Q: What surface does this antibody Fv cover on its target, a bacterial YCII-related domain-containing protein?
The target sequence is: MPVYVITYEHPNEAGWHEHLGPHIDWLRAQLSDGSLLASGPLTDASQKEALLIINAPDRTVLDTLIRKDPYATEGLIENMVVREWDPIFGAFNEHSSMPG
The starting heavy and light variable domains are: VH: QVQLQQSDAELVKPGASVKISCKASGYNFEEYSMHWVKQKPEQGLEWIGYILTILREIKYNEKFKGKATLTADKSSSTAYMQLNSLTSEDSAVYFCKMGVPGYWGQGTTLTVSS VL: DIVMTQSQKFMSTSLGNRVSVTCKASQNIRNNVAWFQQKPGQSPKTLIYSATKRFSGVPDRFTGSGSGTDFTLTINNVQSEDLAEYFCQQQDKSPSTFGGGTKLEIK

Here is the predicted structure of the unmutated complex.
């Protein structure tokens, strides 16, 4: 099952502060079902930016999951980049095409 | 039922430090930013910064970097602001404020007197 | 830093009238403005956030409008308890900044 690395910006400060709670609830739901492997802010960015690592069967399922994020439904997400990633080394190796 | 209860008024000498507390109840403390605001009659309201514990994030107004230090204790749902190297210019009422939508604490009066 | 300008320092009105308090931002702040009421010796109370959303317990006679750079707090059917200072705050970009305030007097 593919692993996706997602980055996006959410510069609307009042907006993301207001919706942080529901966004955290969405993150916890994805952690609980095993699709979200990691999430956090990118601390060196000039704009407020987040990184997510999500395990999903394909891009269509991934896009459906992201559309349910309150940050997405409130229009807070800008400049999203989605990349497929194979974690052949390190803490995420169990999700690789080459585990070991 | 959200409540922000601040510590009592302080009278201190120049050069000292003070730590003002803000105890929150009625919501999930770590999921909302806690802001601090200074109010002087002549200068109006000034934003000092916020702490957001779930993201381990602290942001300061550049004007208050080195003057103010923001901390929090998640287990007691309490935010703190320490003010250092106090002068008469630091005499003000200081408020804690939940971010958006914005509940306010009752204020803590700080008097720096020689 | 984003400057929030309340051009009217003082306003005077009569009971039952409609008044409008204005606030202008030095740049586009989306709808990320809040309005606060402060009575002497009290902490501020939030009236409006996100330009138009009424805070819990705020009477319907308080309304917010505007977007971008020009924002208005409107008080319909002014009551005696509305004697206070009103100020805006932008929450779009750090450092967050406040308007200078508008004092409402009732004749």
């Amino acid at each position: 099952m593919p692993v996706y690395v997602i980055t996006y910006e959410h510069p609307n400060e009042a907006g993301w502060h207001e919706h942080l709670g529901p966004h955290i609830d969405w993150l916890r739901a994805q952690l609980s079902d095993g699709s979200l492997l990691a999430s956090g802010p990118l601390t060196d960015a000039s704009q407020k930016e987040a990184l997510l690592i999500i395990n999903a069967p394909d891009r269509t399922v991934l896009d459906t999951l992201i559309r349910k994020d309150p940050y997405a439904t409130e229009g807070l997400i800008e400049n999203m980049v989605v990349r497929e990633w194979d974690p052949i080394f390190g803490a995420f190796n169990e999700h690789s095409s080459m585990p070991g | 039922q959200v409540q922000l209860q601040q510590s009592d008024a302080e009278l201190v000498k120049p050069g000292a430090s003070v730590k003002i507390s803000c105890k929150a109840s009625g919501y999930n403390f770590e999921e909302y930013s806690m802001h601090w605001v200074k109010q002087k009659p002549e200068q109006g309201l000034e934003w000092i910064g916020y702490i957001l514990t779930i993201l381990r994030e602290i942001k300061y107004n550049e004007k208050f970097k080195g003057k103010a230090t923001l901390t929090a204790d998640k287990s007691s749902s309490t935010a703190y602001m320490q003010l250092n190297s106090l002068t008469s210019e630091d005499s003000a009422v200081y408020f804690c404020k939940m971010g958006v939508p914005g509940y306010w604490g009752q204020g803590t009066t700080l008097t720096v007197s020689s | 830093d984003i400057v929030m300008t309340q051009s009217q320092k003082f306003m005077s009105t009569s009971l039952g009238n409609r008044v409008s308090v204005t606030c202008k931002a030095s740049q586009n702040i989306r709808n990320n403005v809040a309005w606060f009421q402060q009575k002497p010796g009290q902490s501020p109370k939030t009236l409006i956030y996100s330009a138009t959303k009424r805070f819990s317990g705020v009477p319907d006679r308080f309304t917010g409008s505007g977007s971008g750079t020009d924002f208005t707090l409107t008080i319909n059917n002014v009551q005696s308890e509305d004697l206070a200072e009103y100020f805006c705050q932008q929450q779009d970009k750090s450092p967050s900044t406040f308007g200078g305030g508008t004092k409402l007097e009732i004749k």

A: It covers a mostly helical patch running from Asn12 to Arg28 of the target, plus Lys48 in a loop. Trp16, Leu20 and Ile24 offer hydrophobic surface, with His17, Glu13 and Glu18 close by. Binder residues are labelled heavy or light, and numbering is sequential along each chain. All structures and binding outcomes here are computed, with none measured.

Q: Is predicted binding lower or higher after heavy Ile54→Val?

A: Neither; it is essentially the same. Heavy Ile54, in CDR-H2, rests against the target's Ile24, and valine keeps that contact despite being a carbon shorter. The extra reach appears unnecessary. The starting design remains the running best.

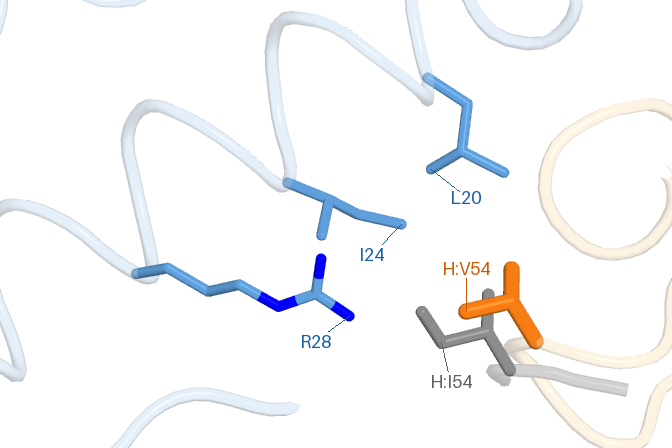
Heavy Ile54→Val near target Leu20, Ile24 and Arg28, with the old side chain gray, the new one orange and the target's residues blue. The close-ups each come from a single predicted structure, whose polar contacts are dashed; the description keeps to bonds found in a majority of the models.

Q: Is the target expected to be bound less tightly after light Gln91→Phe?

A: Yes, much less tightly. Light Gln91, in CDR-L3, makes a backbone-to-backbone hydrogen bond with the target's Ala14. With phenylalanine the complex cannot be placed reliably, so the new contacts are unknown. A rigid ring may fit poorly where the backbones come so close. The mutation is dropped.

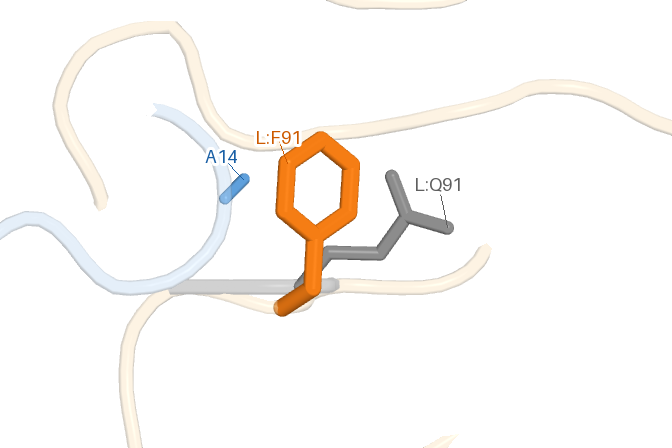
Light Gln91→Phe, laid onto the earlier design's pose, with target Ala14.

Q: Is the light Gln91→Arg variant predicted to bind the target worse?

A: Yes, far worse, and again there is no trustworthy pose. Arginine and phenylalanine differ chemically but are both bigger than glutamine, which suggests limited room beside the target's Ala14. Even a backbone bond can depend on the side chain fitting. Glutamine stays.

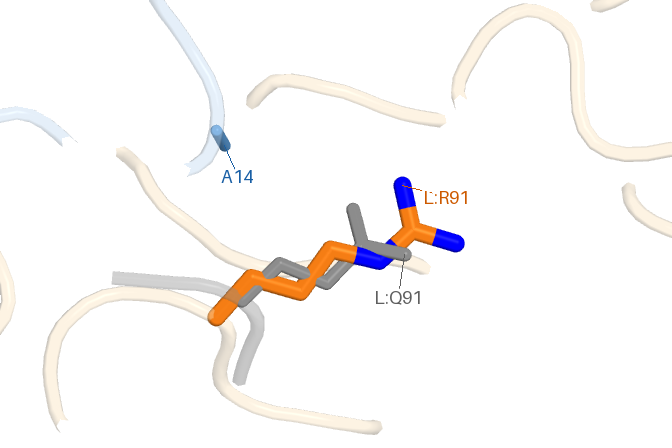
Light Gln91→Arg, overlaid on the earlier design's pose, with target Ala14.

Q: Does light Lys93→Arg lower or raise predicted binding?

A: It raises it, and this candidate becomes the running best. Both residues at this CDR-L3 position only graze the target's Glu13, so the contacts do not explain the gain. Arginine's broader charged group might suit the nearby acid or steady the loop.

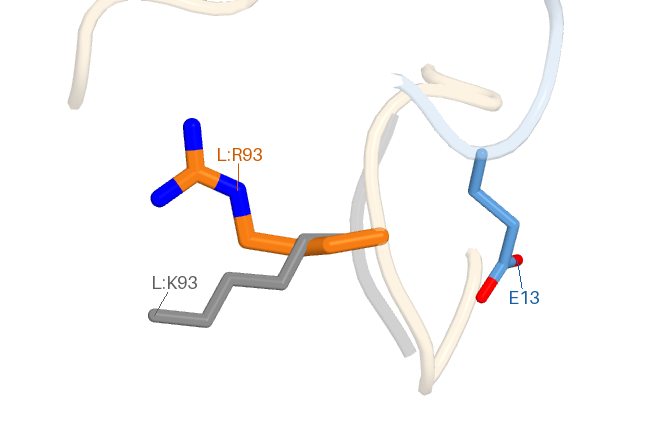
Light Lys93→Arg beside target Glu13.

Q: Will the modelled hold on the target be looser after heavy Thr53→Pro?

A: No, about equally tight. Neither threonine nor proline makes lasting contact with the target from this CDR-H2 position. The loop seems to accept proline's restricted backbone without profiting from it, and threonine is retained.

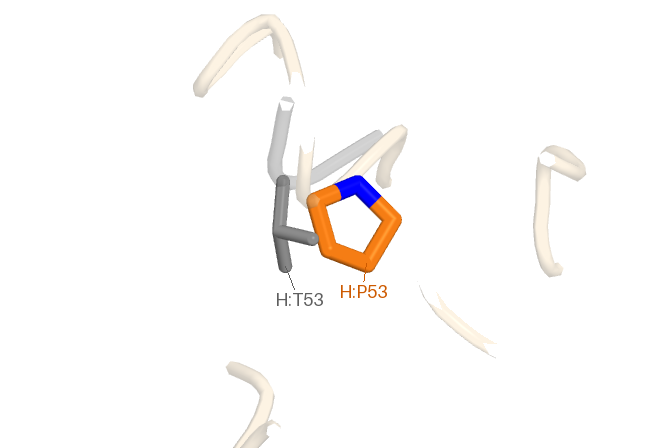
Heavy Thr53→Pro, with no target residue close enough to be drawn.

Q: Is the heavy Tyr50→Gln candidate expected to bind worse?

A: Yes, far worse. Heavy Tyr50, in CDR-H2, lies against the target's His17, which glutamine hardly reaches. Heavy Ser33 also loses its hydrogen bond to His17, while heavy Val100 loses its packing and light Gln91 its backbone bond with target Ala14. The ring probably helps seat the helix for both chains, and it stays.

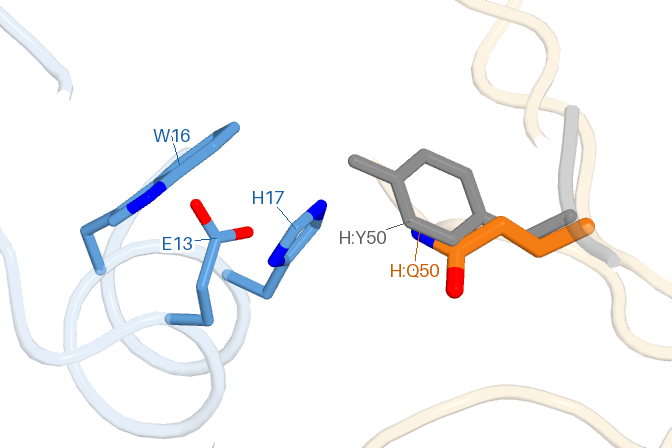
Heavy Tyr50→Gln with target Glu13, Trp16 and His17.

Q: Is computed binding lower or higher after light Arg30→Asn?

A: Much lower. Light Arg30, in CDR-L1, packs against Asn12 in a target loop, whereas asparagine makes no persistent contact. The shorter, neutral side chain presumably cannot span the gap. The running best keeps arginine.

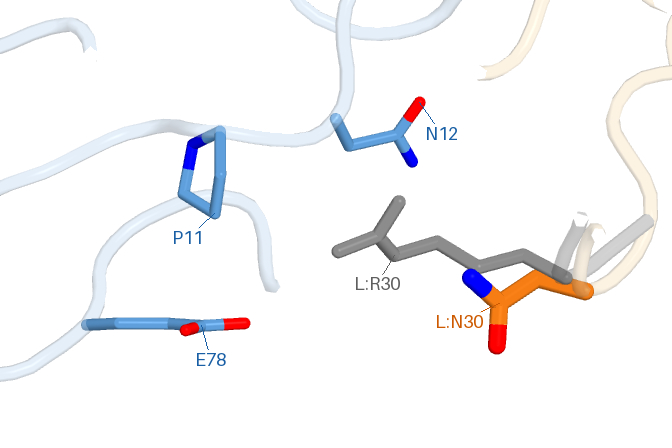
Light Arg30→Asn with target Pro11, Asn12 and Glu78.

Q: Is the target predicted to be held less tightly after heavy Glu57→Gln?

A: Yes, much less tightly. Heavy Glu57, in CDR-H2, forms a salt bridge with the target's Lys48, and the glutamine variant yields no dependable pose. Glutamine has nearly the same shape but no charge, so the negative charge is likely what matters. Glutamate is kept.

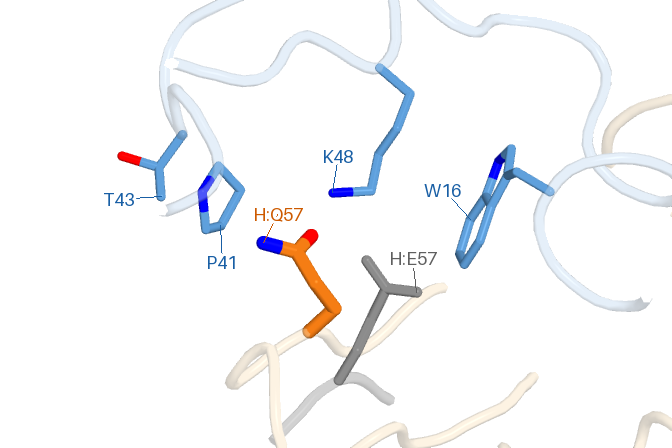
Heavy Glu57→Gln with target Trp16, Pro41, Thr43 and Lys48.

Q: Is the heavy Tyr50→Asn variant going to bind worse in the predictions?

A: Yes, far worse, so it is set aside. Like glutamine, asparagine only brushes the target's His17, and heavy Ser33 again loses its bond to that residue. Heavy Leu55 comes away from target Leu20, and a backbone bond between light Asp92 and target Glu13 disappears. Neither amide seems able to replace tyrosine's broad, flat face.

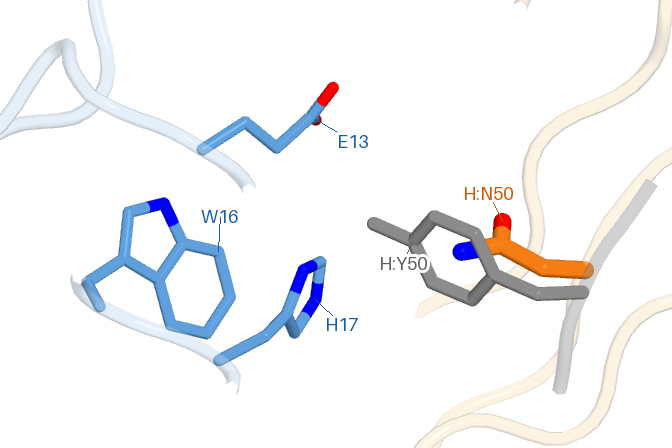
Heavy Tyr50→Asn with target Glu13, Trp16 and His17.

Q: Does predicted binding fall or rise with light Arg93→Gly?

A: It falls sharply, and arginine stays. Light Arg93 makes only glancing contact with the target's Glu13, yet glycine leaves the pose uncertain. Removing a positive charge near that acid, or making CDR-L3 more flexible, could be responsible. A position can matter more than its contacts suggest.

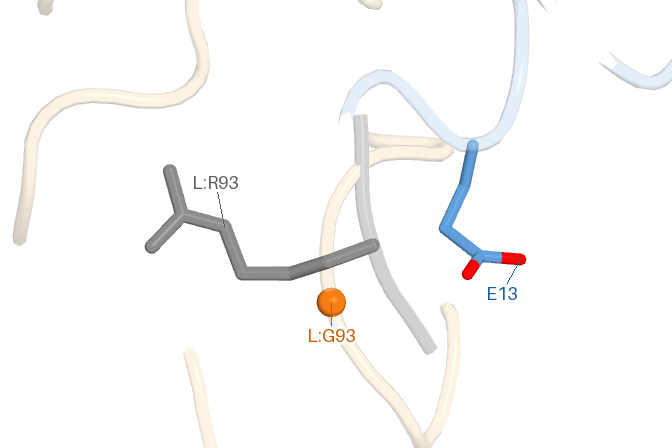
Light Arg93→Gly beside target Glu13.

Q: Is the target expected to be bound less tightly after light Ser50→Gly?

A: No, about as tightly. Light Ser50, in CDR-L2, just skims the target's Glu18, and glycine has no steady contact at all. That slight touch apparently contributes little. The running best is unchanged.

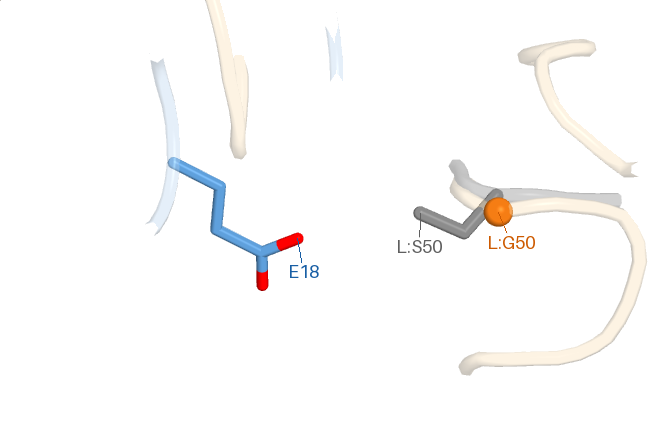
Light Ser50→Gly beside target Glu18.

Q: Is the heavy Gly99→Leu candidate predicted to bind worse?

A: No, better, and it becomes the running best, with light Arg93 carried along. Glycine at this CDR-H3 position offers no stable contact, while leucine packs against the target's His17, plausibly filling empty space. The gain comes even though heavy Val100 loses contact with target Ala14 and light Lys53 loses its salt bridge to target Glu18.

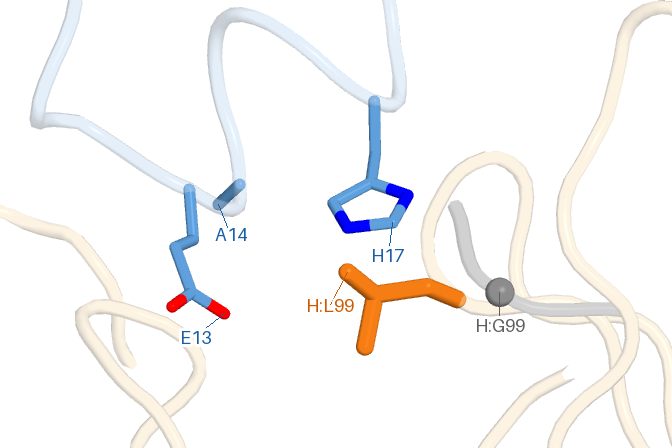
Heavy Gly99→Leu with target Glu13, Ala14 and His17.

Q: Is modelled binding lower or higher after light Arg30→Leu?

A: Lower. In the current running best, light Arg30 both packs on the target's Asn12 and forms a salt bridge with its Glu78. Leucine scarcely touches Asn12 and has no charge to offer Glu78, so a hydrophobic side chain seems a poor match for this polar spot. Arginine remains.

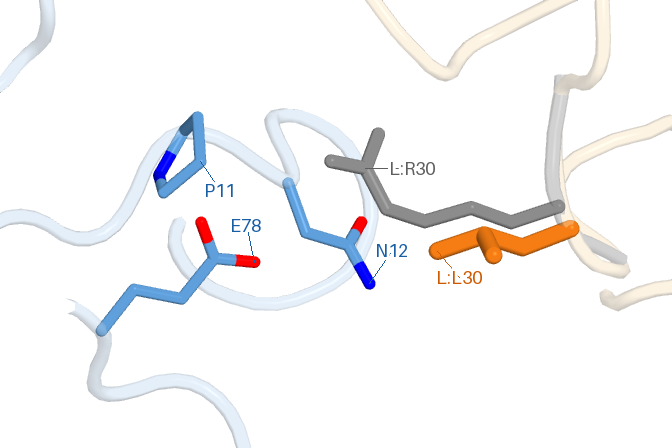
Light Arg30→Leu with target Pro11, Asn12 and Glu78.

Q: Will the predicted grip on the target weaken after heavy Leu99→Phe?

A: No, it stays about the same. Phenylalanine keeps leucine's contact with the target's His17 and also reaches Ala14, which heavy Val100 touches again. Meanwhile heavy Leu55 loses its packing on target Trp16. These changes may offset each other, and leucine is retained.

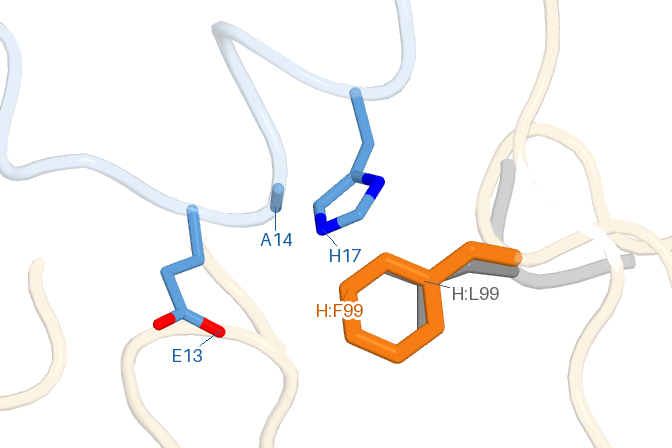
Heavy Leu99→Phe with target Glu13, Ala14 and His17.

Q: Is the light Asn32→Gln variant expected to bind worse?

A: No, about equally. Light Asn32, in CDR-L1, hydrogen-bonds to the target's Asn12 and packs on Ala14. Glutamine does both and adds packing on Asn12. Heavy Leu99 gains contact with target Ala14 and light Arg30 with target Pro11, while heavy Glu31 leaves target Gly21. Either amide appears to serve, so the running best keeps asparagine.

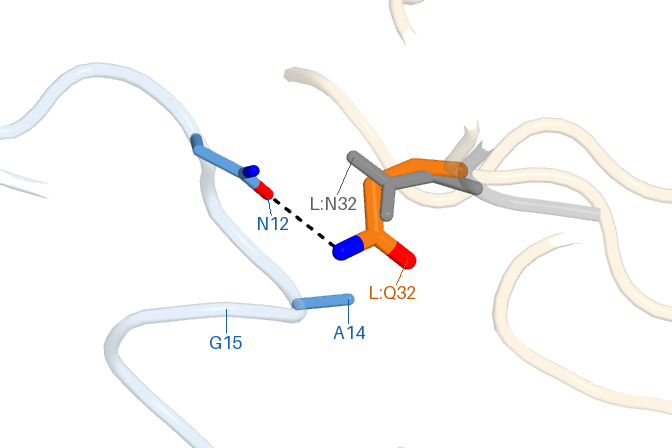
Light Asn32→Gln with target Asn12, Ala14 and Gly15.

Q: Is predicted binding lower or higher after heavy Leu55→Ile?

A: Neither; it is essentially unchanged. Heavy Leu55, in CDR-H2, touches the target's Trp16 and Leu20, while the differently branched isoleucine touches only Trp16. The lost contact may be cheap because heavy Leu52 also covers Leu20. Leucine stays.

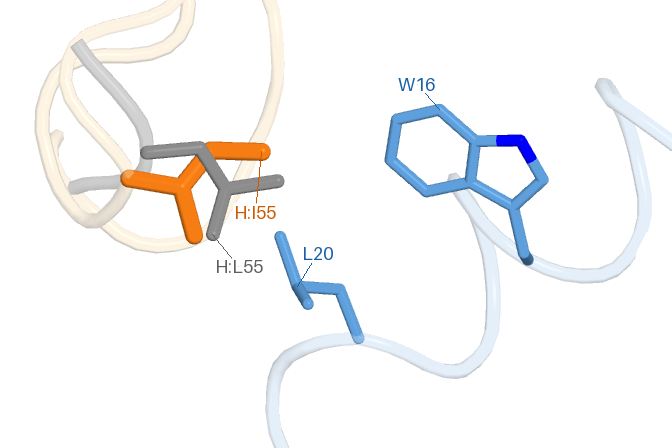
Heavy Leu55→Ile with target Trp16 and Leu20.

Q: Is the target bound less tightly in the predictions after light Arg30→His?

A: Yes, less tightly. Histidine keeps neither arginine's packing on the target's Asn12 nor its salt bridge to Glu78. Like asparagine and leucine, it is shorter and largely uncharged, which suggests that reach, positive charge or both are needed here. The mutation is not kept.

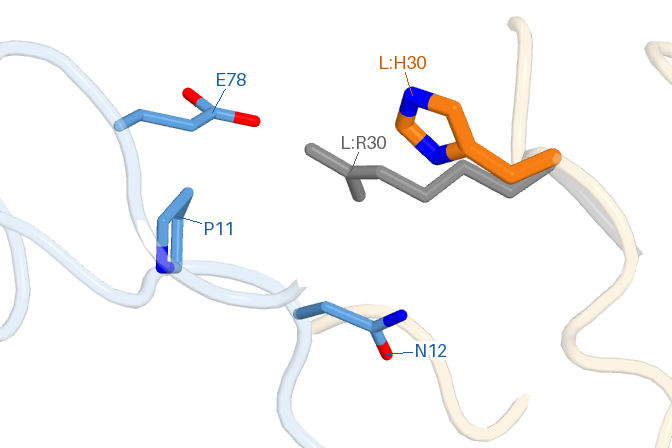
Light Arg30→His with target Pro11, Asn12 and Glu78.

Q: Is the light Asp92→Ser candidate predicted to bind worse?

A: Yes, far worse, and aspartate stays. Light Asp92, in CDR-L3, bonds backbone to backbone with the target's Glu13, whereas serine only grazes Pro11 and Glu13. Heavy Lys59 loses its salt bridge to Glu13, and heavy Glu31 and heavy Leu55 lose contact with target Gly21 and Trp16, respectively. New packing by heavy Tyr50 on Trp16 and light Gln91 on Ala14 does not compensate. The aspartate may hold the loop in a shape that positions both chains.

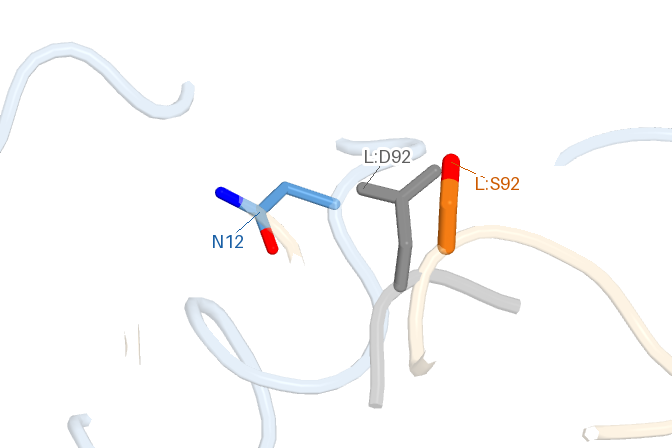
Light Asp92→Ser with target Asn12.

Q: Which design comes out best overall?

A: The one carrying light Lys93→Arg/heavy Gly99→Leu. It is predicted to bind far better than the starting design, though its interface is modelled with only moderate confidence and real binding is unknown.
Its sequences are: VH: QVQLQQSDAELVKPGASVKISCKASGYNFEEYSMHWVKQKPEQGLEWIGYILTILREIKYNEKFKGKATLTADKSSSTAYMQLNSLTSEDSAVYFCKMLVPGYWGQGTTLTVSS VL: DIVMTQSQKFMSTSLGNRVSVTCKASQNIRNNVAWFQQKPGQSPKTLIYSATKRFSGVPDRFTGSGSGTDFTLTINNVQSEDLAEYFCQQQDRSPSTFGGGTKLEIK

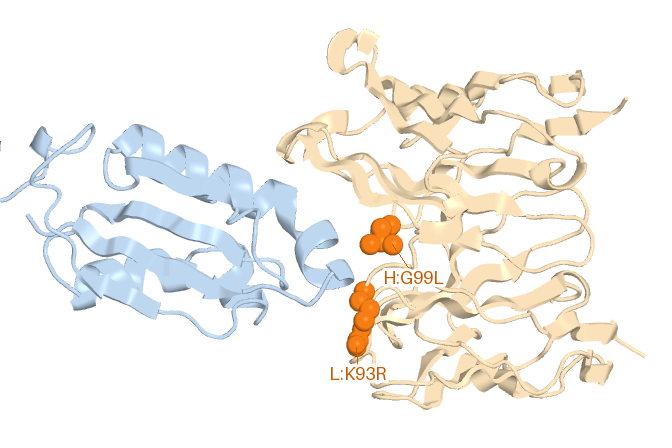
The whole final complex, with the target pale blue, the binder pale orange and the side chains that differ from the start as orange spheres.

Q: What does this target want from a binder?

A: The predictions favor enclosing the target's His17 with an aromatic ring at heavy 50, a hydrogen bond from heavy Ser33, and a sizeable hydrophobic residue, leucine or phenylalanine, at heavy 99. Hydrophobic side chains at heavy 52, 54 and 55 cover the target's Trp16, Leu20 and Ile24, with some latitude in shape at 54 and 55.

They also favor matched charges, with heavy Glu57 facing target Lys48 and light Arg30 reaching target Asn12 and Glu78. Heavy Lys59 pairs with target Glu13 and light Ser94 hydrogen-bonds to it, though neither is varied here. Light 32 accepts either amide against target Asn12. In CDR-L3, the preference is for light Gln91 and Asp92, whose backbones bond to target Ala14 and Glu13, followed by arginine at light 93.

The changes the predictions argue against are bulky replacements at light 91, serine at light 92, glycine at light 93, amides at heavy 50, loss of charge at heavy 57, and shorter, neutral side chains at light 30.